User: A glycine, with no side chain to cover its backbone, sits in a helical stretch of the target, a bacterial DUF1330 domain-containing protein. What does a nanobody need to fit that surface?
The target is: MSTYYSGLEVTPTVQDWIPEYIGPASRLVAKYGGKYLARTNSYERLEGDTKSPAVRIIIEWPSHKAAIDFMNDPEYTPHLKARTAGSVSHHALIEGKDDLGYLLTVNR
The starting nanobody is: QVQLQESGGGLVQPGGSLRLSCAASGTTLNALFEGWYRQAPGKERELVASILSYLPDFYAESVEGRFTISRDNVKNTLYLQMNSLKPEDTAMYYCRDFFDGSWGQGTQVTVSS

A model of the two together, with the target as the first chain:
């Protein structure tokens, strides 16, 4: 199974949901074997002109299924709804592979 | 497990000030996500103010401009400075760690004429 990564960009539009979100969301990430590699406002835009989010998050997952099961856990559902209603959020799930990496081994 | 101890409550006149403290101990890897709640008689607990270490501090509309939340990371202590107190601020005040959901025991604030 491949490692997967969640990339999240979160900008709260209201903040009242966050106290009830942080603990349960973190525990549910851990429940499915996820690891926070980053959860921070400490980042720099090195190029581009898109809007900078308030927080960037990187979560490492042991599998695609782990990430999807987290997203679909009924215990997460009210927290997911609170975050998406109370923020501008973007979430991508990325397979940890290099689609071009096999090209580097062809010339051996 | 976070252990929380509030202090600094008391009886004050309208317009007065109080500073609440919440000392934290135990496992506190994410102790930077903390806040103050209050519960008036006959009402539910409500969030008053919170610190999220990488986001702006939050204040309930009813206390905006009068209360200030702060934290001393060396002492592992959360504070609530309450100025221009009003009778409607009368409540039991609780601190809470948002990561593990722990509550303190509460400290009573009474604002009476």
């Amino acid at each position: 199974m491949s490692t997967y990564y969640s990339g999240l960009e979160v900008t709260p539009t209201v903040q009242d949901w966050i106290p009830e979100y942080i603990g349960p969301a973190s525990r549910l990430v851990a429940k499915y074997g996820g690891k926070y590699l980053a959860r921070t406002n400490s980042y720099e835009r090195l190029e581009g002109d898109t809007k900078s989010p308030a927080v960037r998050i990187i979560i490492e997952w042991p599998s695609h299924k782990a990430a999807i099961d987290f997203m679909n856990d009924p215990e997460y559902t009210p927290h997911l709804k609170a975050r998406t209603a109370g923020s501008v959020s973007h979430h991508a799930l990325i397979e940890g592979k290099d689609d071009l990496g096999y090209l580097l081994t062809v010339n051996r | 497990q976070v252990q929380l101890q509030e202090s600094g409550g008391g009886l004050v006149q309208p317009g007065g000030s109080l500073r609440l403290s919440c000392a934290a101990s135990g496992t506190t890897l994410n102790a930077l996500f903390e806040g103050w709640y209050r519960q008036a008689p006959g009402k539910e607990r409500e969030l008053v103010a919170s610190i999220l270490s990488y986001l702006p501090d939050f204040y309930a509309e009813s206390v905006e401009g009068r209360f200030t939340i702060s934290r001393d990371n060396v002492k592992n202590t959360l504070y609530l400075q309450m100025n221009s107190l009003k009778p409607e601020d009368t409540a039991m005040y609780y601190c809470r760690d948002f990561f593990d959901g722990s509550w303190g025991q509460g400290t009573q604030v009474t604002v009476s004429s």

Reply: We can compare replacements step by step, each against the current lead. All structures are computed, and each effect is inferred from how a prediction rates the interface, not from measurement. Numbering runs sequentially along each chain, without an antibody scheme, and replaced residues always belong to the binder.

User: The first step puts tyrosine in place of Phe33, arginine in place of Tyr54, glycine in place of Arg96 and tyrosine in place of Asp100. What happens?

Reply: The start has no reliable placement on the target, so these residues have no known partners. The predicted effect is negative. The variant is no more firmly placed, leaving no contacts to explain the drop.

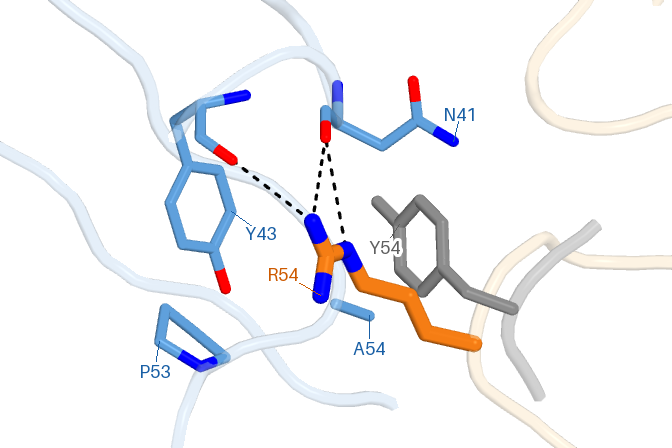
Arginine in place of Tyr54 near target Asn41 and Tyr43, with the old binder laid onto the new pose; old side chains are gray, new ones orange and target residues blue. Here and below, any dashes link polar atoms that lie close in one sampled model; the description keeps to bonds found in a majority of the models.

User: What about isoleucine in place of Asp57, lysine in place of Phe58, leucine in place of Phe99 and glycine's position 101 changed to glutamate?

Reply: Again the old residues have no defined contacts. This set is predicted to be helpful and becomes the current lead. In CDR3, Leu99 rests on target Ile22, while Glu101 covers target Gly23 and Pro24 and forms a salt bridge with Arg27. In CDR2, Lys58 pairs with target Asp16, and Ile57 has no consistent partner. Matched charges and nonpolar packing probably settle the binder together.

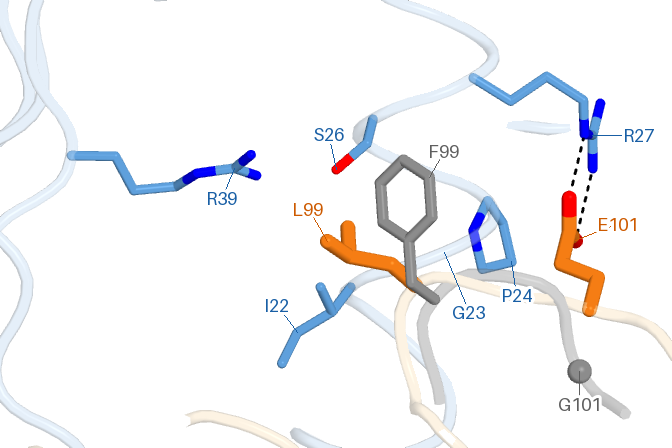
Leucine in place of Phe99 and glutamate in place of Gly101, with target Ile22, Gly23, Pro24 and Arg27.

User: And leucine in place of Ser53?

Reply: Ser53 makes no lasting contact with the target. The change is predicted to be harmless, and the lead stays. Leucine finds no partner either, although neighboring Tyr54 loses touch with target Val55.

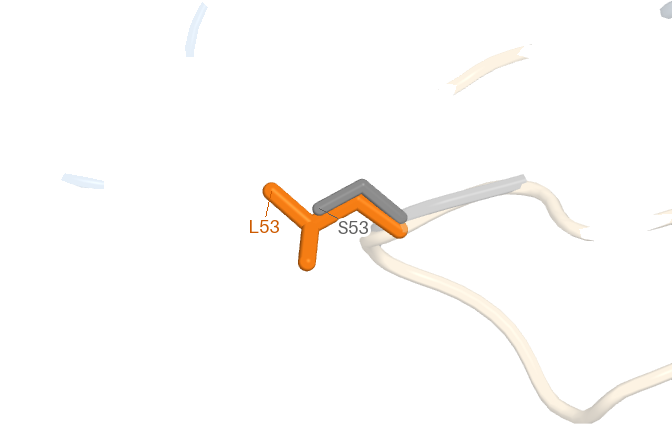
Leucine in place of Ser53, with no target residue close enough to draw.

User: How about glycine in place of Tyr54 and methionine in place of Pro56?

Reply: Tyr54 hydrogen-bonds to the backbone of target Arg39 and lies against Thr40, Asn41 and Val55. Pro56 grazes target Gln15. The predicted effect is negative, and the binding pose becomes uncertain. Losing the aromatic surface, proline's stiffness or both may unsettle CDR2.

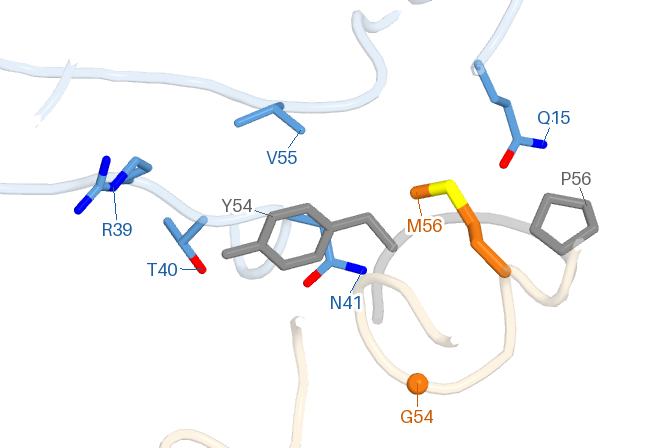
Glycine in place of Tyr54 and methionine in place of Pro56, laid onto the earlier pose by target Gln15, Arg39 and Asn41.

User: Suppose methionine in place of Pro56 comes with threonine in place of Leu55?

Reply: Leu55 sits against target Pro12 and Gln15, and Pro56 only brushes Gln15. This pair is predicted to be very harmful, with no dependable pose. Smaller, more polar threonine may cover that patch poorly, but methionine could share the blame.

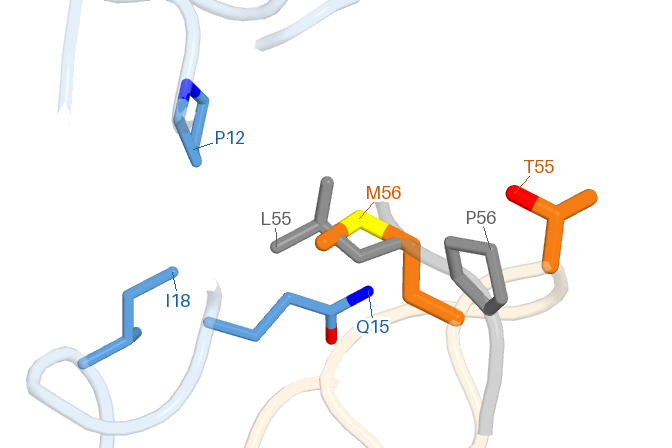
Threonine in place of Leu55 and methionine in place of Pro56, laid onto the earlier pose by target Pro12, Gln15 and Ile18.

User: What of tryptophan in place of Leu52, leucine in place of Tyr54, aspartate in place of Lys58 and arginine in place of Glu101?

Reply: Leu52 touches target Ile18, Tyr54 lies along target Arg39 to Asn41, and Lys58 and Glu101 pair with target Asp16 and Arg27. The predicted effect is strongly negative. No clear pose survives, plausibly because both charge reversals turn attraction into repulsion, though the other replacements may contribute.

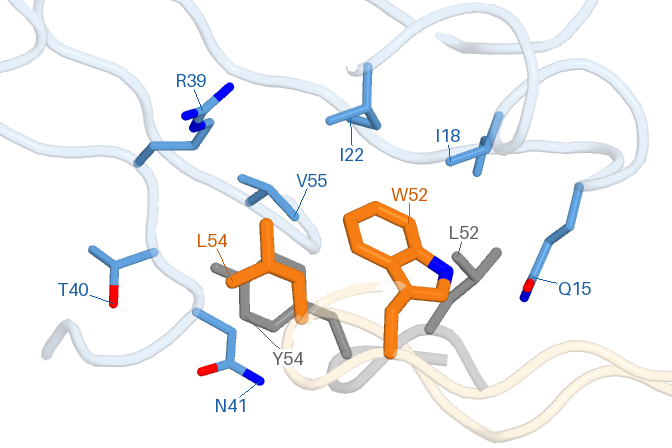
Leucine in place of Tyr54 and tryptophan in place of Leu52, with target Ile18, Ile22, Arg39 and Asn41.

User: What does alanine in place of Phe33 do?

Reply: This CDR1 ring leans on target Ile22. Removing it is predicted to be helpful, so Ala33 joins the lead. Alanine has no stable contact, but binder Leu52 now reaches Ile22, Leu55 shifts from target Pro12 and Gln15 to Ile18, and Tyr54 gains a backbone hydrogen bond to target Asn41. The ring may have been keeping CDR2 from a better seat.

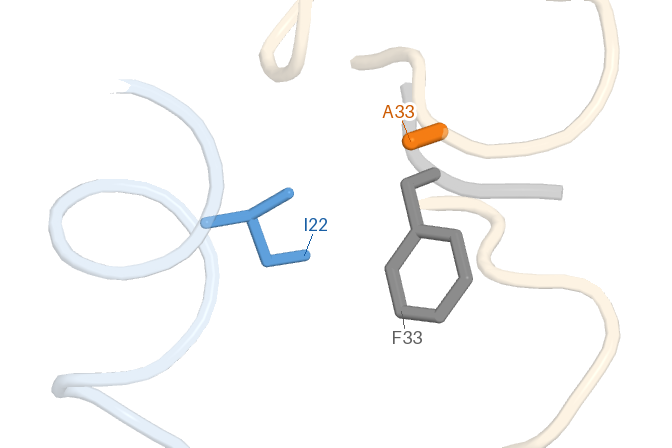
Alanine in place of Phe33, beside target Ile22.

User: And alanine in place of Leu55 with arginine in place of Glu101?

Reply: Leu55 rests on target Ile18, and Glu101 spans target Gly23, Pro24 and Arg27. The pair is predicted to be very harmful. The binder loses its defined position, probably through reduced nonpolar cover, a positive charge facing Arg27, or both.

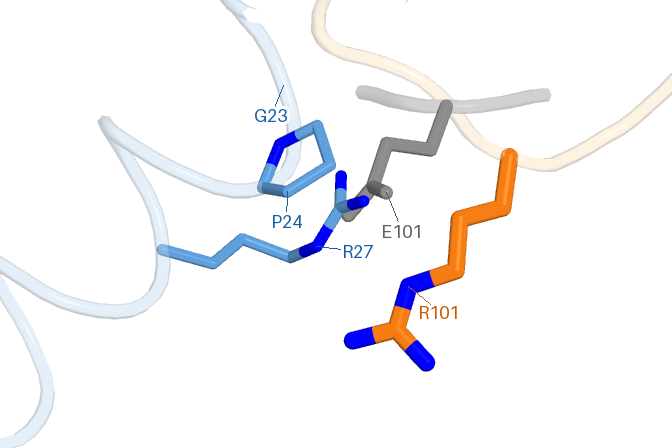
Arginine in place of Glu101, with target Gly23, Pro24 and Arg27.

User: What about asparagine in place of Tyr54 and glutamine in place of Glu101?

Reply: Tyr54 contacts target Arg39, Asn41 and Val55, while Glu101 holds the Arg27 salt bridge. Here the predicted effect is negative. Gln101 keeps the packing but offers Arg27 only a neutral hydrogen bond, and Asn54 touches just Asn41. Binder Leu52 and Leu55 also leave their target isoleucines. Both the lost charge and the lost ring could matter.

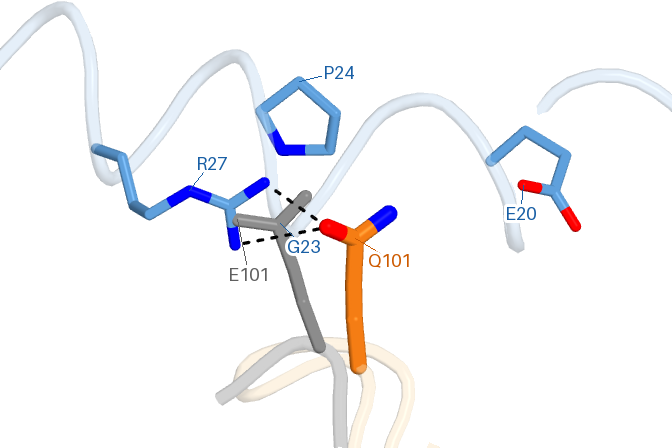
Glutamine in place of Glu101, with target Gly23, Pro24 and Arg27.

User: Take asparagine in place of Ser53, phenylalanine in place of Leu55, leucine in place of Phe98 and phenylalanine in place of Leu99. How does that fare?

Reply: Ser53 has no partner, and Leu55 and Leu99 touch target Ile18 and Ile22. Phe98 covers target Pro19 and shares a backbone hydrogen bond with Gly23. The set is predicted to be harmful. Leu98 preserves those contacts and both new rings reach more target residues, but Tyr54 loses its backbone bond and Glu101 slips off Gly23, nearing the like-charged target Glu75. The added bulk may displace useful interactions.

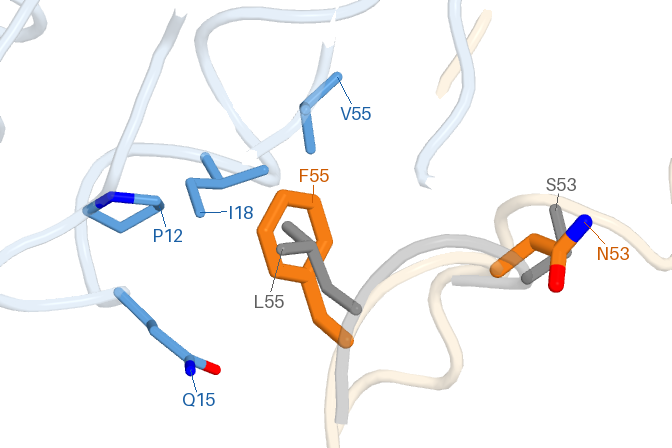
Phenylalanine in place of Leu55 and asparagine in place of Ser53, with target Pro12, Gln15, Ile18 and Val55.

User: And tyrosine in place of Ser50 with histidine in place of Tyr54?

Reply: Ser50 skims target Pro19, and Tyr54 lies on target Arg39, Asn41 and Val55. The predicted effect is neutral, so the lead stands. Tyr50 covers Pro19 and hydrogen-bonds to the backbone of target Gln15, while His54 retains only Asn41. A gain and a loss may cancel.

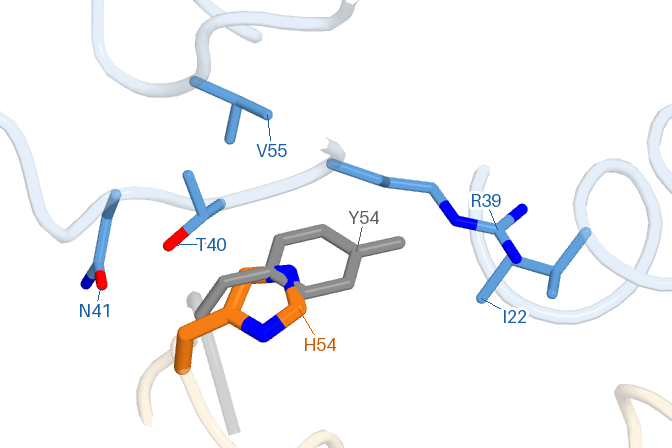
Histidine in place of Tyr54, with target Arg39, Asn41 and Val55.

User: How about valine in place of Leu52 and phenylalanine in place of Tyr54?

Reply: Leu52 meets target Ile22, and Tyr54 has the same partners as before. The predicted effect is positive, and both replacements carry forward. Val52 still touches Ile22 and Phe54 still lies on target Asn41 and Val55, so the hydroxyl seems dispensable. The contacts do not explain the gain.

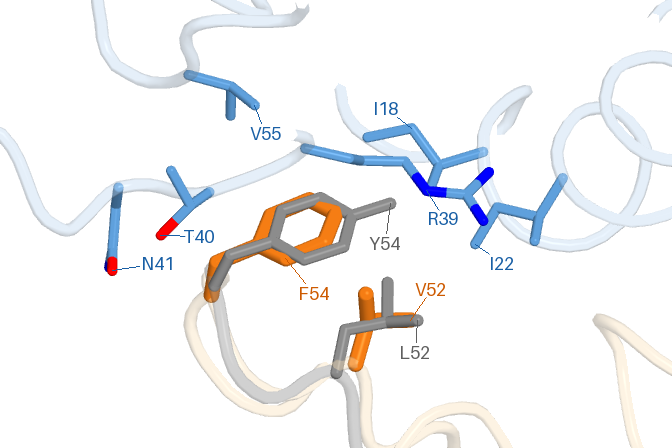
Phenylalanine in place of Tyr54 and valine in place of Leu52, with target Ile22, Asn41 and Val55.

User: What follows from leucine in place of Lys58 and leucine in place of Phe98?

Reply: Lys58 pairs with target Asp16, and Phe98 engages target Pro19 and Gly23. The combination is predicted to be helpful and becomes the current lead. Leu58 gives up the salt bridge to lie on target Gln15 and Pro19, while Leu98 keeps its predecessor's contacts. Framework Tyr37 and Leu47 now pack against target Glu20 and Pro19. A closer nonpolar fit around that proline may outweigh the charge pair.

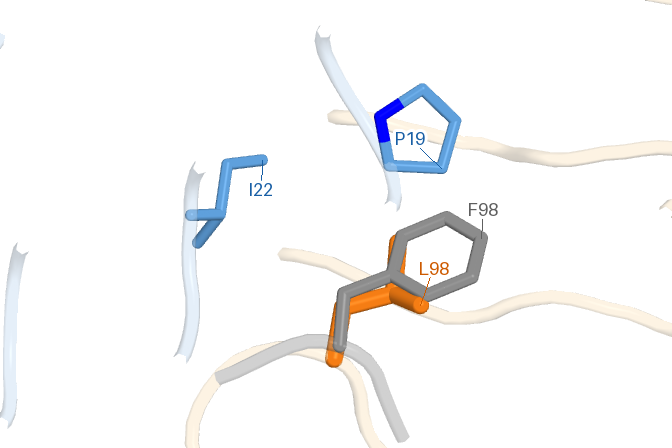
Leucine in place of Phe98, with target Pro19 and Ile22.

User: And leucine in place of Ser53 with lysine in place of Leu58?

Reply: Ser53 remains unpartnered, while Leu58 covers target Gln15 and Pro19. The predicted effect is strongly negative. Lys58 recovers the Asp16 salt bridge, but Phe54 loses target Arg39 and its backbone bond to Asn41. Leu53 again contacts nothing and was harmless earlier, which suggests that losing Leu58 is the larger cost.

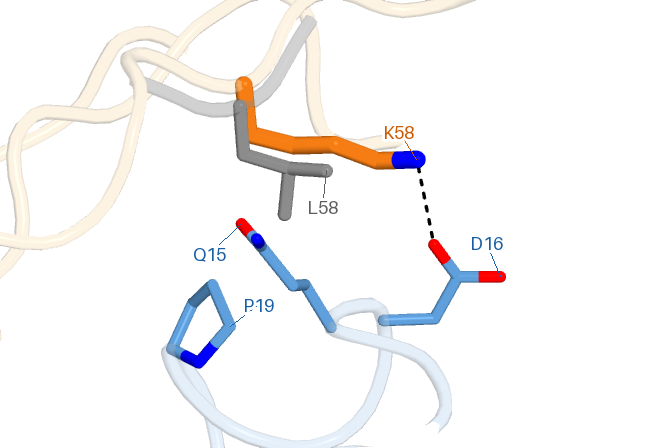
Lysine in place of Leu58, with target Gln15, Asp16 and Pro19.

User: What about alanine in place of Ser50?

Reply: Ser50 only grazes target Pro19. The swap is predicted to be harmless, and the lead is unchanged. Alanine settles against the proline, apparently adding too little to matter.

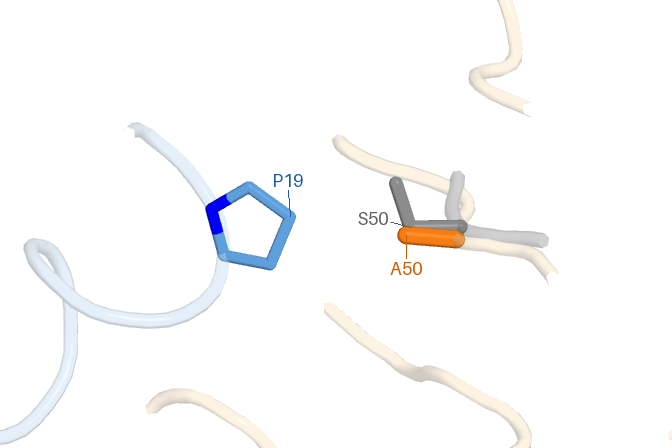
Alanine in place of Ser50, beside target Pro19.

User: Consider phenylalanine in place of Leu55, valine in place of Pro56, alanine in place of Leu58 and aspartate in place of Glu101. What then?

Reply: On the target, Leu55 touches Ile18, Pro56 touches Gln15, Leu58 covers Gln15 and Pro19, and Glu101 bridges to Arg27. This set is predicted to be very harmful. Phe55 and Val56 reach extra partners, but Ala58 leaves Pro19 and Asp101 scarcely reaches Arg27. The shortened side chains are likely culprits, suggesting that charge needs sufficient reach.

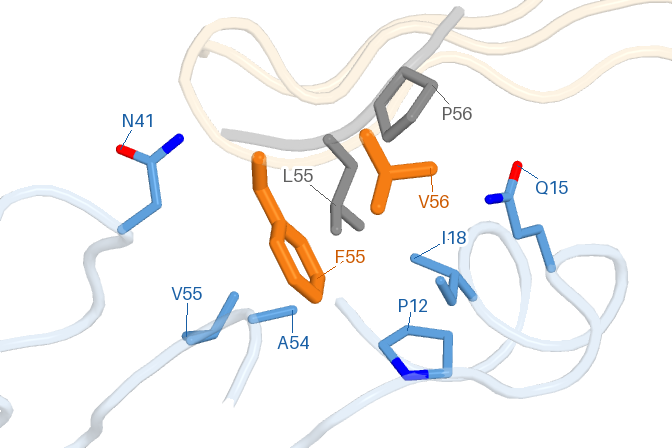
Phenylalanine in place of Leu55 and valine in place of Pro56, with target Pro12, Gln15, Ile18 and Val55.

User: And leucine in place of Ser53 with threonine in place of Leu55?

Reply: Ser53 has no steady partner, and Leu55 rests on target Ile18. The predicted effect is negative. Thr55 still touches Ile18, but Phe54 loses target Val55 and its backbone bond to Asn41. Leucine at 55 may help position the neighboring ring, though Leu53 could also disturb it.

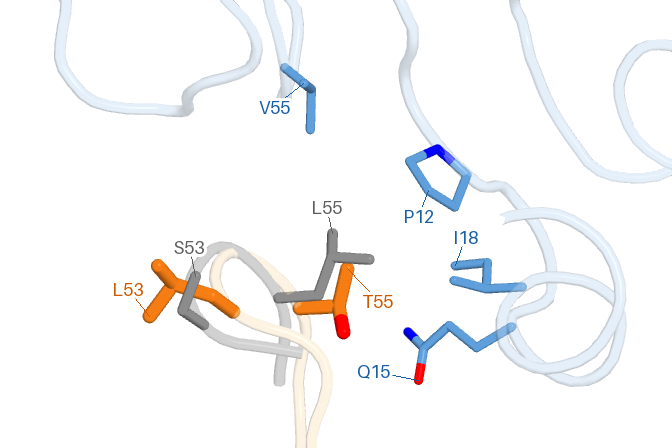
Threonine in place of Leu55 and leucine in place of Ser53, with target Gln15, Ile18 and Val55.

User: What of leucine in place of Val52, glycine in place of Phe54, methionine in place of Pro56 and isoleucine in place of Leu99?

Reply: Val52 and Leu99 meet target Ile22, Phe54 lies on target Arg39, Asn41 and Val55, and Pro56 touches target Gln15. Together the replacements are predicted to be harmful. Gly54 keeps only the backbone bond, Leu52 and Met56 reach target Ile18 as Leu55 leaves it, and Ile99 merely brushes Ile22. Thinner cover on Ile22 and the missing ring probably contribute.

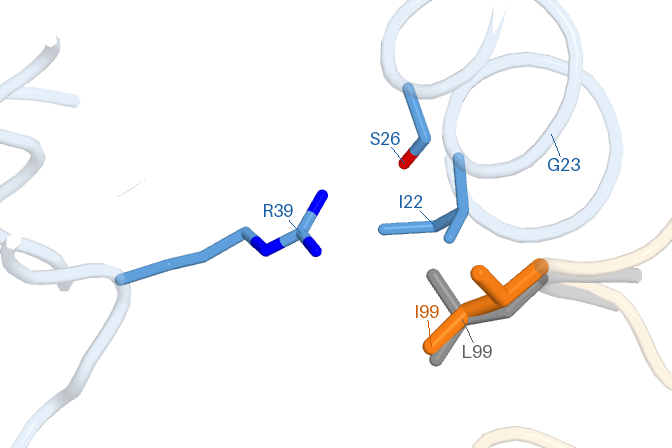
Isoleucine in place of Leu99, with target Ile22, Gly23, Ser26 and Arg39.

User: And threonine in place of Val52?

Reply: Val52 sits against target Ile22. The predicted effect is neutral, so valine stays. Threonine makes lighter contact and Phe54 leaves target Arg39, while binder Ser50 closes on target Pro19. A similarly shaped polar residue seems tolerable here.

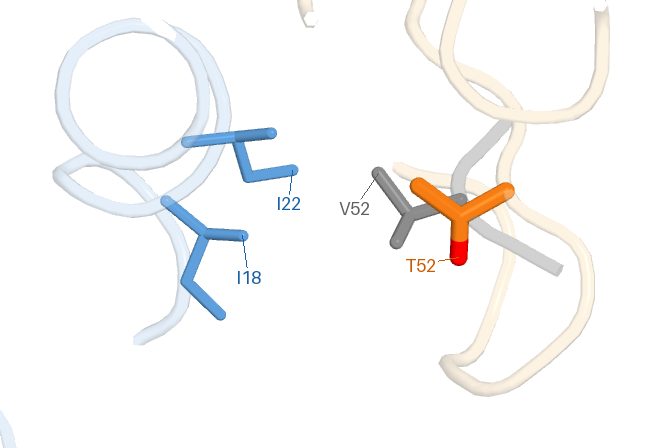
Threonine in place of Val52, with target Ile18 and Ile22.

User: Which design comes out best overall?

Reply: The lead that gained Leu58 and Leu98, which also carries Ala33, Val52, Phe54, Ile57, Leu99 and Glu101. It is predicted to be far better than the start, with a confidently modelled interface.
Its sequence is: QVQLQESGGGLVQPGGSLRLSCAASGTTLNALAEGWYRQAPGKERELVASIVSFLPILYAESVEGRFTISRDNVKNTLYLQMNSLKPEDTAMYYCRDLLDESWGQGTQVTVSS

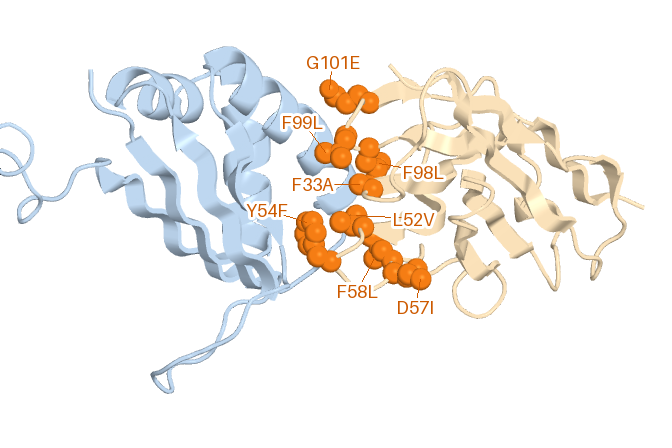
The final complex, with the target pale blue, the binder pale orange and side chains that differ from the start as orange spheres.

User: So what does this target want from a binder?

Reply: The predictions favor mostly aliphatic cover along its helical face: binder Leu47, Leu58 and Leu98 around target Pro19, Leu55 on Ile18, and Val52 and Leu99 on Ile22. Binder Pro56 meets target Gln15, and the backbone of Leu98 bonds to the exposed Gly23. An aromatic ring at binder position 54 suits target Arg39, Asn41 and Val55.

They also favor matching charges, with binder Glu101 reaching target Arg27, and binder Arg96 pairing with target Glu20, which Tyr37 also hydrogen-bonds. They disfavor a bulky ring at 33 and, on evidence from combined replacements, lysine at 58 in the later lead, glycine at 54, smaller or larger residues at 55, and shortening, neutralizing or reversing Glu101.